Client: The target is phosphoribosylglycinamide formyltransferase 1 from a Bdellovibrionales bacterium.

Target sequence: MKRVLILASGEGTTCEYLLKLVETKALNLQVDSVVVDRVCGAIDVAKKFSVPCAIIQPVKGIDRKYWDQKLLQFLKAAKPDYIILLGFLRQISPSIVQTFPQRIINTHPSLLPAYGGKGMYGLRIHQKVLANKEKTTGITIHYVDENYDSGKIIAQKELAVKSTETPEALERRVKKIEKEFLFETLQKILN

Starting nanobody, numbered sequentially along the chain: EVQLVESGGGLVQPGGSLRLSCAASGFTVSRSDMAWFRQAPGKEREGVSGIFPRLGLTYYADSVKGRFTISSDNAKNTVYLQMNSLRPEDTAVYYCARSEYYTGGELDPSLYQYWGKGTLVTVSS

Here is the predicted structure of the unmutated complex.
Amino acid sequence: MKRVLILASGEGTTCEYLLKLVETKALNLQVDSVVVDRVCGAIDVAKKFSVPCAIIQPVKGIDRKYWDQKLLQFLKAAKPDYIILLGFLRQISPSIVQTFPQRIINTHPSLLPAYGGKGMYGLRIHQKVLANKEKTTGITIHYVDENYDSGKIIAQKELAVKSTETPEALERRVKKIEKEFLFETLQKILN
Amino acid sequence: EVQLVESGGGLVQPGGSLRLSCAASGFTVSRSDMAWFRQAPGKEREGVSGIFPRLGLTYYADSVKGRFTISSDNAKNTVYLQMNSLRPEDTAVYYCARSEYYTGGELDPSLYQYWGKGTLVTVSS
């Protein structure tokens, strides 16, 4: 059974989805901790499923490298088989990537390399997809490397864009499909 | 019910040593972020040292590094603070505290949910 850590920055809806699947044994993983970079809904999700939580926040006025080292210290001590980013908003430092090569998994709501890179997150991706009149979009699951959204692709899922969708409607539909696609992908690579 | 009971405080001369104990019940020390805080008269409560036994992580305020050592005995569900080379500035009420989650080593009292009643340490000639 693979031991994993979940890193999150938000409400934890995808985290909750996966933890339910672990609880019901549909997904055969051990989630050792949920790690957050701020006080957010994922803390309550971890508590709901009796999963330990770590809060490792940046300190105002202190160099980013201090936070990177605190996170690295925790990750090295925890010794996970894999690290899964679920709505984690901070870039993973090169030192962490180098410590866990091909063991850090992220999802991105586009067919990378399209609509990837700095500043491409959340609703903004779907707004641009619709503004550019794209016929397809998708979800990419990939290993994290030292650059934004450029690590080795594990799997991609394509989906059609409905020409009359609002960005918000497209986002909802993509998020639903993303959860299912992530579950299927994790089953293949970690079970 | 979570309880934290500190002991080992007292009067000691400058340069002396004391060992504080925090006996815990209602939870498992080995899976908690445990810390010592202190408060001198007229001052704000400040962090001293902490331990996360599950991962073997310890942390110290700069003012006590090299002089104080935190440890745990998981079988006794107890946390210790060995205080060496004590100074008059170390005079304070010392509190044991617990957080349900790892706090990142910042010794921020707002991140700890459970507190003992404290034990007085006086360093004076």
């Amino acid at each position: 059974m693979k031991r994993v850590l979940i890193l999150a920055s938000g409400e934890g809806t995808t985290c909750e989805y996966l933890l339910k699947l672990v609880e019901t044994k549909a997904l055969n993983l051990q989630v050792d901790s949920v790690v957050v970079d701020r006080v957010c809904g994922a803390i309550d999700v971890a508590k709901k499923f009796s999963v330990p939580c770590a809060i490792i926040q940046p300190v105002k006025g202190i160099d980013r490298k201090y936070w990177d080292q605190k996170l690295l210290q925790f990750l090295k001590a925890a010794k996970p088989d894999y690290i899964i980013l679920l709505g984690f908003l901070r870039q993973i430092s090169p030192s962490i990537v180098q410590t866990f090569p091909q063991r850090i998994i992220n999802t991105h709501p586009s067919l990378l390399p399209a609509y990837g890179g700095k500043g491409m997150y959340g609703l903004r991706i779907h707004q641009k997809v619709l503004a550019n009149k794209e016929k397809t979009t998708g979800i990419t699951i990939h290993y994290v490397d030292e650059n934004y959204d450029s690590g080795k692709i594990i799997a991609q899922k394509e989906l059609a864009v409905k020409s009359t969708e609002t960005p918000e409607a497209l986002e909802r539909r993509v998020k639903k499909i993303e959860k299912e696609f992530l579950f299927e992908t994790l089953q293949k690579i970690l079970n | 019910e979570v309880q934290l009971v500190e002991s080992g405080g007292g009067l000691v001369q400058p340069g002396g040593s004391l060992r504080l104990s925090c006996a815990a019940s209602g939870f498992t020390v080995s899976r908690s972020d445990m810390a010592w805080f202190r408060q001198a008269p007229g001052k704000e409560r400040e962090g001293v040292s902490g331990i996360f036994p599950r991962l073997g992580l310890t942390y110290y305020a700069d003012s006590v590094k090299g002089r104080f050592t935190i440890s745990s005995d998981n079988a006794k569900n107890t946390v210790y603070l060995q205080m060496n080379s004590l100074r008059p500035e170390d005079t304070a009420v010392y509190y044991c505290a617990r957080s349900e989650y790892y706090t990142g080593g910042e010794l921020d009292p707002s991140l700890y949910q459970y507190w003992g009643k404290g034990t007085l340490v006086t360093v004076s000639s």

Consultant: Every structure and outcome here is computed, and none comes from a measurement.

Client: What does Y101R do? In CDR3, Tyr101 rests against the target's Cys53 and Ile55.

Consultant: Predicted affinity falls. Arginine reaches target Ile43 and keeps Cys53 but leaves Ile55, and binder Glu106 loses its salt bridge to target Lys70. This nonpolar patch probably suits a ring better than a charged chain.

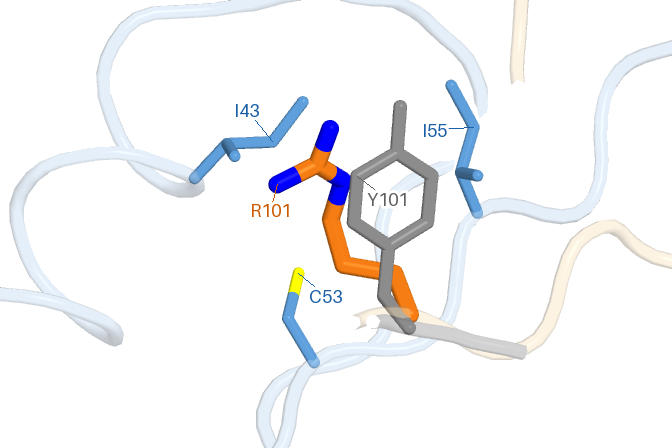
Y101R beside target Ile43, Cys53 and Ile55, with the old side chain gray, the new one orange and the target blue. These views use one predicted model apiece and draw its polar contacts as dashes; only those that persist from model to model count as bonds in the text.

Client: And G105Y, where the CDR3 glycine only grazes target Lys70?

Consultant: The mutant underperforms in silico. Tyrosine meets target Ile56, Tyr66 and Lys70 and hydrogen-bonds to the Gln57 backbone, while the Glu106 salt bridge again disappears. The loop may need glycine's flexibility more than added contacts.

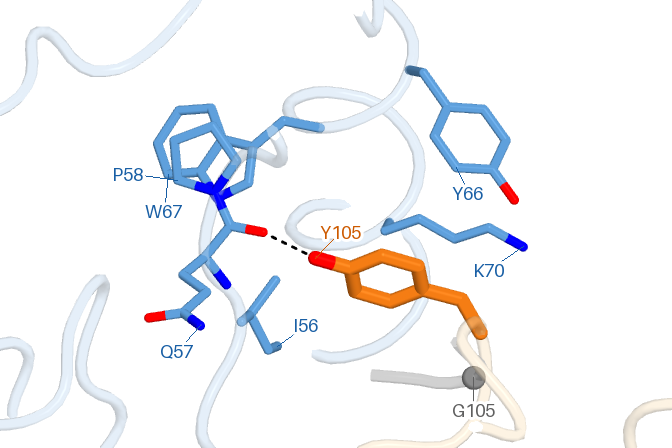
G105Y with target Ile56, Gln57, Tyr66 and Lys70.

Client: What about V29I with R31N? Neither CDR1 residue has a steady hold on the target.

Consultant: The modelled interface improves, and this mutant becomes the baseline. The new residues make no lasting contact either, so contacts explain neither the gain nor which edit supplies it.

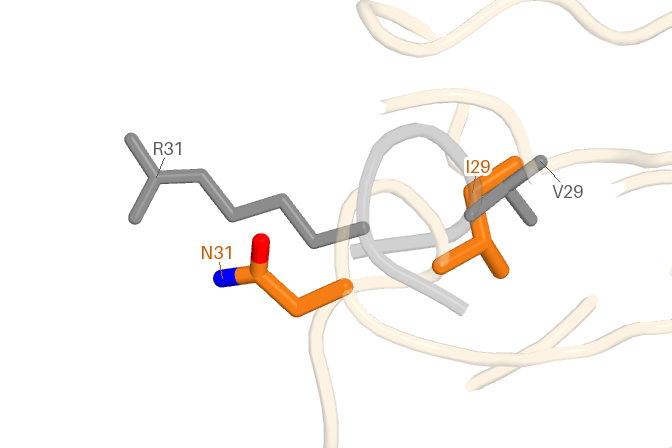
V29I and R31N, with no target residue near enough to draw.

Client: L55I is in CDR2, where leucine lies against Phe74, Ala77 and Ala78 of a target helix. How does it fare?

Consultant: It is predicted to improve binding and joins the baseline. Isoleucine keeps all those partners. Binder Phe52 now meets target Pro52 and Phe74, and binder Arg54 hydrogen-bonds to the target's Val31 backbone, although Leu57 leaves target Gln73 and Glu106 stops packing against target Tyr66. Branching nearer the backbone may seat the whole loop better.

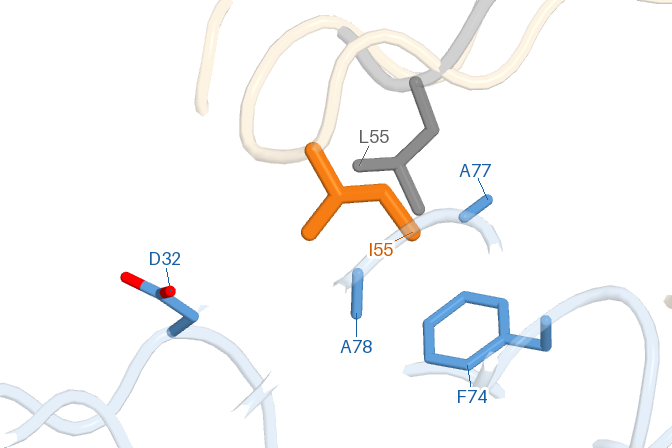
L55I with target Asp32, Phe74, Ala77 and Ala78.

Client: Consider Y102V with T103K. Tyr102 forms backbone hydrogen bonds with Cys53 and Ile55 of a target strand, and contacts its Ala54 and Ile56 as well as Phe74. Thr103 just brushes target Ile55.

Consultant: The modelled interface deteriorates sharply. Valine keeps the backbone pairing but misses Ile56, and lysine remains peripheral. Binder Asn31 gains target Pro52, but Tyr101 leaves Cys53 and Glu106 loses its hydrogen bond to Tyr66. Losing the ring is a plausible cause, though lysine may contribute.

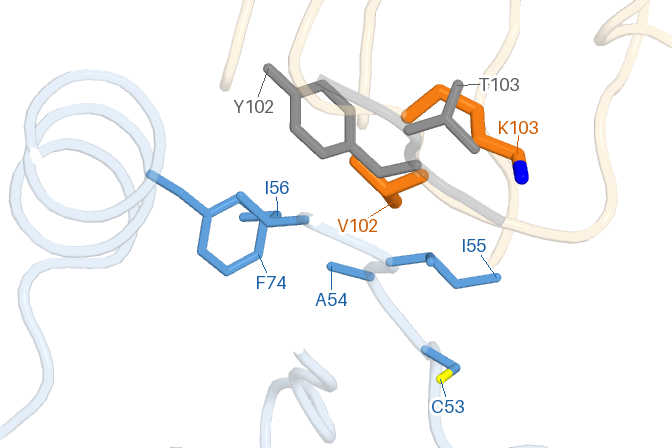
Y102V and T103K with target Cys53, Ala54, Ile55, Ile56 and Phe74.

Client: What happens with L57M and T103I? Leu57, in CDR2, sits on target Phe74 and Ala77, while Thr103 is at the fringe.

Consultant: Predicted affinity falls steeply. Methionine trades Phe74 for target Gln73, and isoleucine hardly reaches the target. Asn31 picks up Pro52, but Arg54 loses its bond to Val31. Leucine may fit the helix better, though the edits cannot be separated.

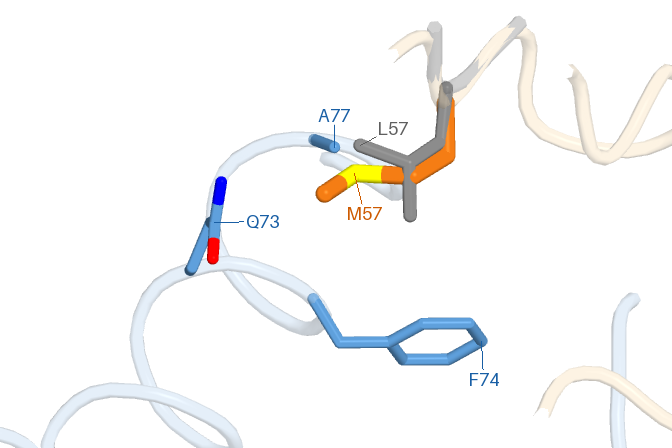
L57M with target Gln73, Phe74 and Ala77.

Client: How about R54I with G104F? Arg54 bonds to the target's Val31 backbone, forms a salt bridge with Asp32 and touches Pro52. The Gly104 backbone hydrogen-bonds to target Lys70.

Consultant: The pair is predicted to be very damaging. Isoleucine retains only Pro52. Phenylalanine keeps the backbone bond and adds packing against target Ala54, Ile55, Ile56, Lys70 and Phe74, while the Glu106 salt bridge goes. Lost polar bonds, a crowded CDR3 or both could be responsible.

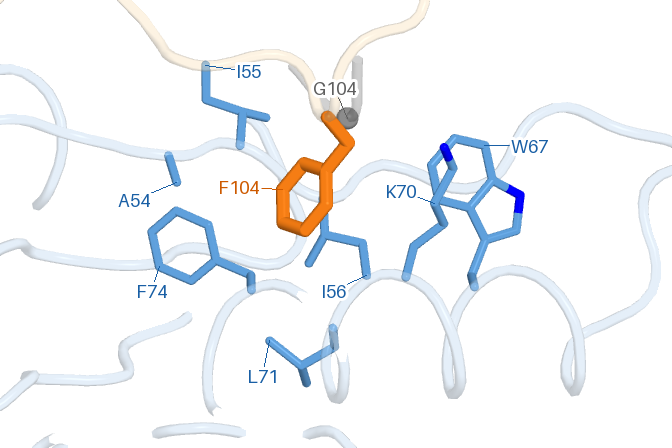
G104F with target Ala54, Ile55, Ile56, Lys70 and Phe74.

Client: And Y101K? In this baseline, Tyr101 touches target Ile43, Cys53 and Ile55.

Consultant: It is predicted to impair binding. Lysine reaches the same residues, so the partners alone don't explain it. As with arginine, a flexible, charged chain probably covers this patch less well.

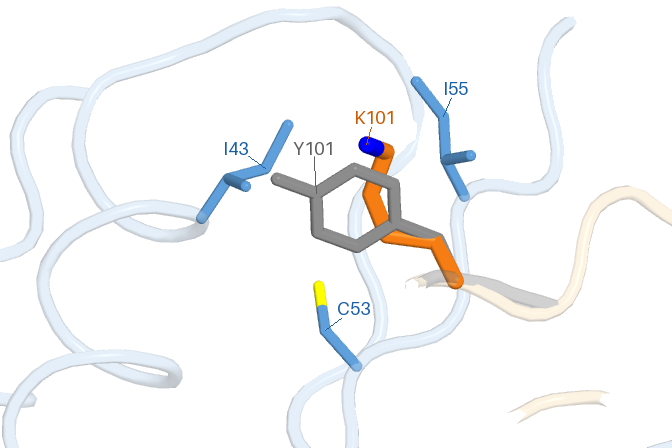
Y101K with target Ile43, Cys53 and Ile55.

Client: What does L57W do to the leucine resting on target Phe74 and Ala77?

Consultant: The mutant underperforms badly in silico. It cannot be placed reliably on the target, so its contacts are unknown. Tryptophan may simply be too bulky here.

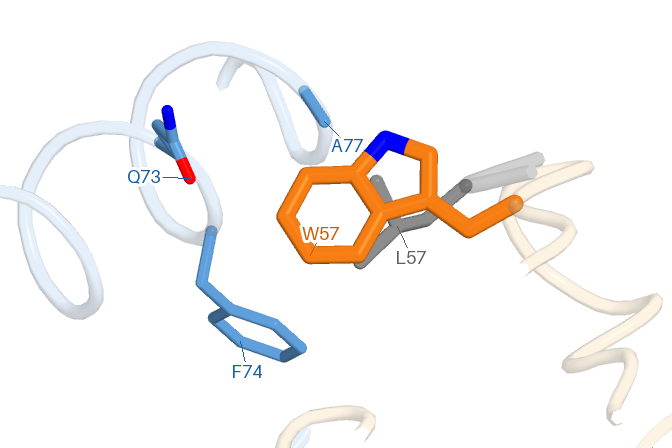
L57W with target Gln73, Phe74 and Ala77.

Client: Take F52G with Y101I. Binder Phe52 contacts target Pro52 and Phe74, and Tyr101 covers the patch around Cys53.

Consultant: Predicted affinity falls a long way, and no trustworthy binding arrangement emerges. Removing both rings probably strips too much nonpolar surface, but their shares are unknown.

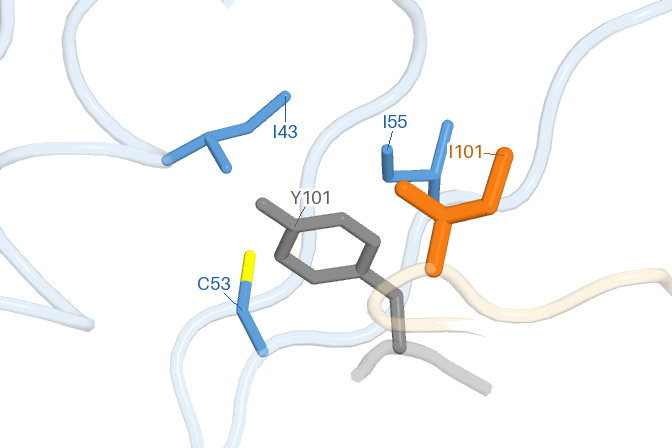
Y101I with target Ile43, Cys53 and Ile55.

Client: What of L57F with Y102R? Leu57 lies on the target helix, and Tyr102 spans the strand and Phe74.

Consultant: Together they are predicted to impair binding severely, and the nanobody's position becomes uncertain. Extra bulk at 57 would echo tryptophan, and arginine brings charge to a nonpolar site. Either could be to blame.

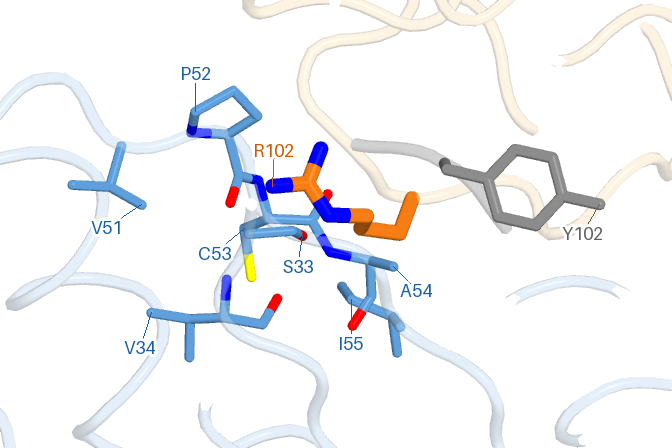
Y102R, overlaid on the earlier design's pose, near target Pro52, Cys53, Ala54 and Ile55.

Client: Suppose R54S accompanies Y101K. Arg54 engages target Val31, Asp32 and Pro52, while Tyr101 contacts Ile43, Cys53 and Ile55.

Consultant: The modelled interface deteriorates. Serine gives up the salt bridge and the Val31 bond, but keeps Pro52 and hydrogen-bonds to the Asp32 backbone. Lysine retains tyrosine's partners. Since Y101K alone is also a plain setback, serine's own cost is unclear.

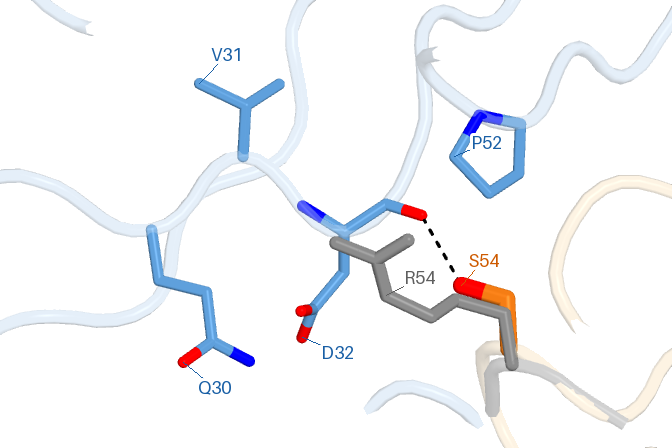
R54S with target Gln30, Val31, Asp32 and Pro52.

Client: How do D108R and L111N fare? Both CDR3 residues lack stable target contacts.

Consultant: This mutant outperforms the baseline in silico and replaces it. Neither new residue engages the target steadily, so the contacts offer no reason. The Glu106 salt bridge to Lys70 vanishes here too, suggesting that it is dispensable.

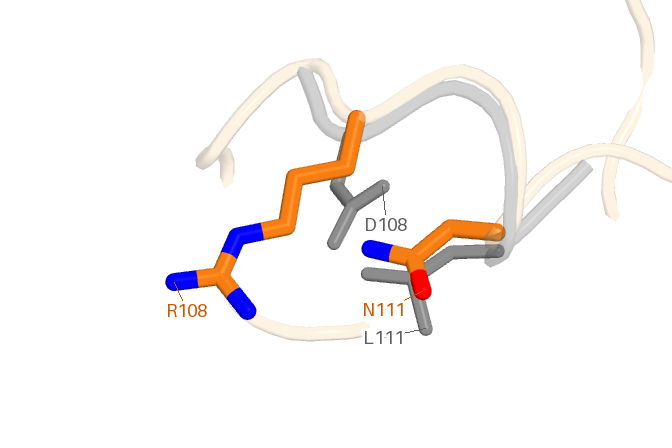
D108R and L111N, with no target residue close enough to show.

Client: What about N31R with I55M? Asn31 skims target Ser50 and Pro52, and the binder's Ile55 sits on Phe74, Ala77 and Ala78.

Consultant: The modelled interface deteriorates greatly. Arginine stays marginal, while methionine exchanges Ala77 for target Asp32. Binder Phe52 leaves Pro52, and Arg54 loses its Val31 bond and its packing on Asp32. Methionine may unseat CDR2, although restoring Arg31 could also matter.

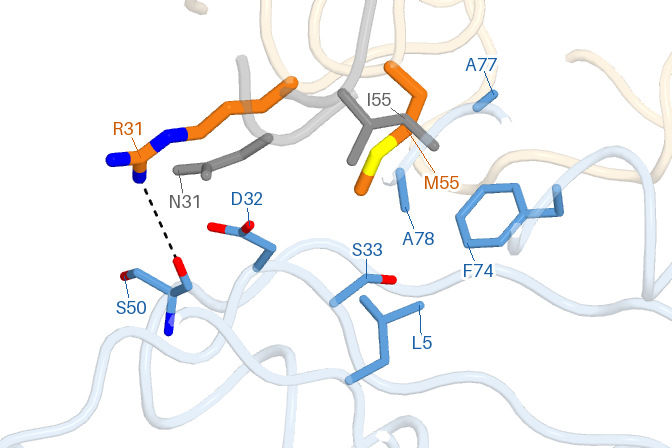
I55M and N31R with target Asp32, Ser50, Phe74, Ala77 and Ala78.

Client: And E100D with Y102S? Glu100, in CDR3, forms a salt bridge with target Lys47. Tyr102 pairs with the strand and touches Ala54, Ile56 and Phe74.

Consultant: The combination is predicted to be highly damaging. The shorter aspartate loses Lys47 and only grazes target Cys53. Serine preserves the backbone bonds and Ala54 but loses Ile56 and Phe74. Asn31 gains Pro52, and Glu106 loses its Tyr66 bond. Both side chains may be too short, though neither edit is isolated.

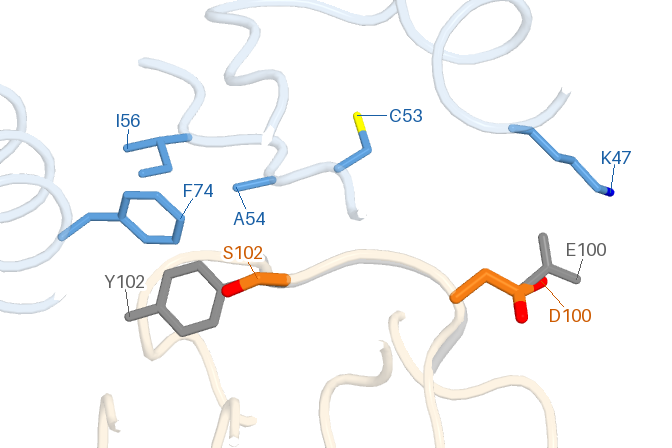
E100D and Y102S with target Lys47, Cys53, Ala54, Ile56 and Phe74.

Client: Which design is best overall?

Consultant: The baseline carrying V29I, R31N, L55I, D108R and L111N. It far outperforms the starting nanobody in silico, and its interface is modelled with confidence.

Final sequence: EVQLVESGGGLVQPGGSLRLSCAASGFTISNSDMAWFRQAPGKEREGVSGIFPRIGLTYYADSVKGRFTISSDNAKNTVYLQMNSLRPEDTAVYYCARSEYYTGGELRPSNYQYWGKGTLVTVSS

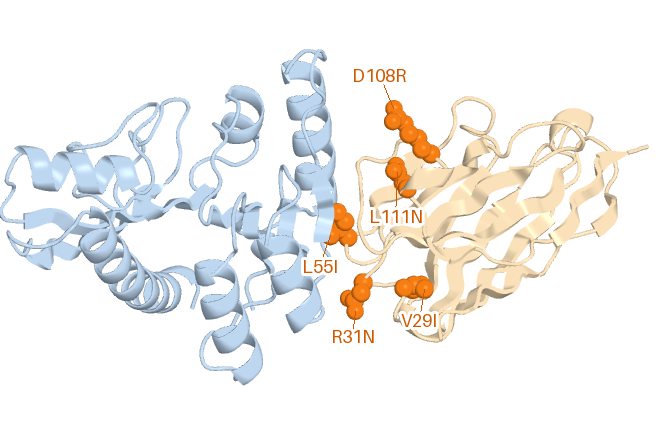
The final complex, with the target pale blue, the binder pale orange and side chains that differ from the start as orange spheres.

Client: So what does this target want from a binder?

Consultant: The predictions favor nonpolar coverage of the target strand from Cys53 to Ile56 and the helix around Phe74. In CDR3, that means tyrosine at 101 and at 102, whose backbone pairs with the strand. In CDR2, it means phenylalanine at 52 and branched aliphatic residues, isoleucine at 55 and leucine at 57.

The favored design adds polar links from binder Arg54 to target Val31 and Asp32, Glu100 to Lys47, the Gly104 backbone to Lys70, and Glu106 to Tyr66. Their individual worth is unresolved, and the case for Phe52 and Tyr102 also rests on paired edits.

The predictions argue against positive charge at 101, tryptophan at 57 and tyrosine at 105. Less certainly, they disfavor small or charged residues at 102, methionine at 55 or 57, and bulk at 104. Extra contacts alone guarantee nothing, while positions off the interface, such as 29, 31, 108 and 111, are worth varying.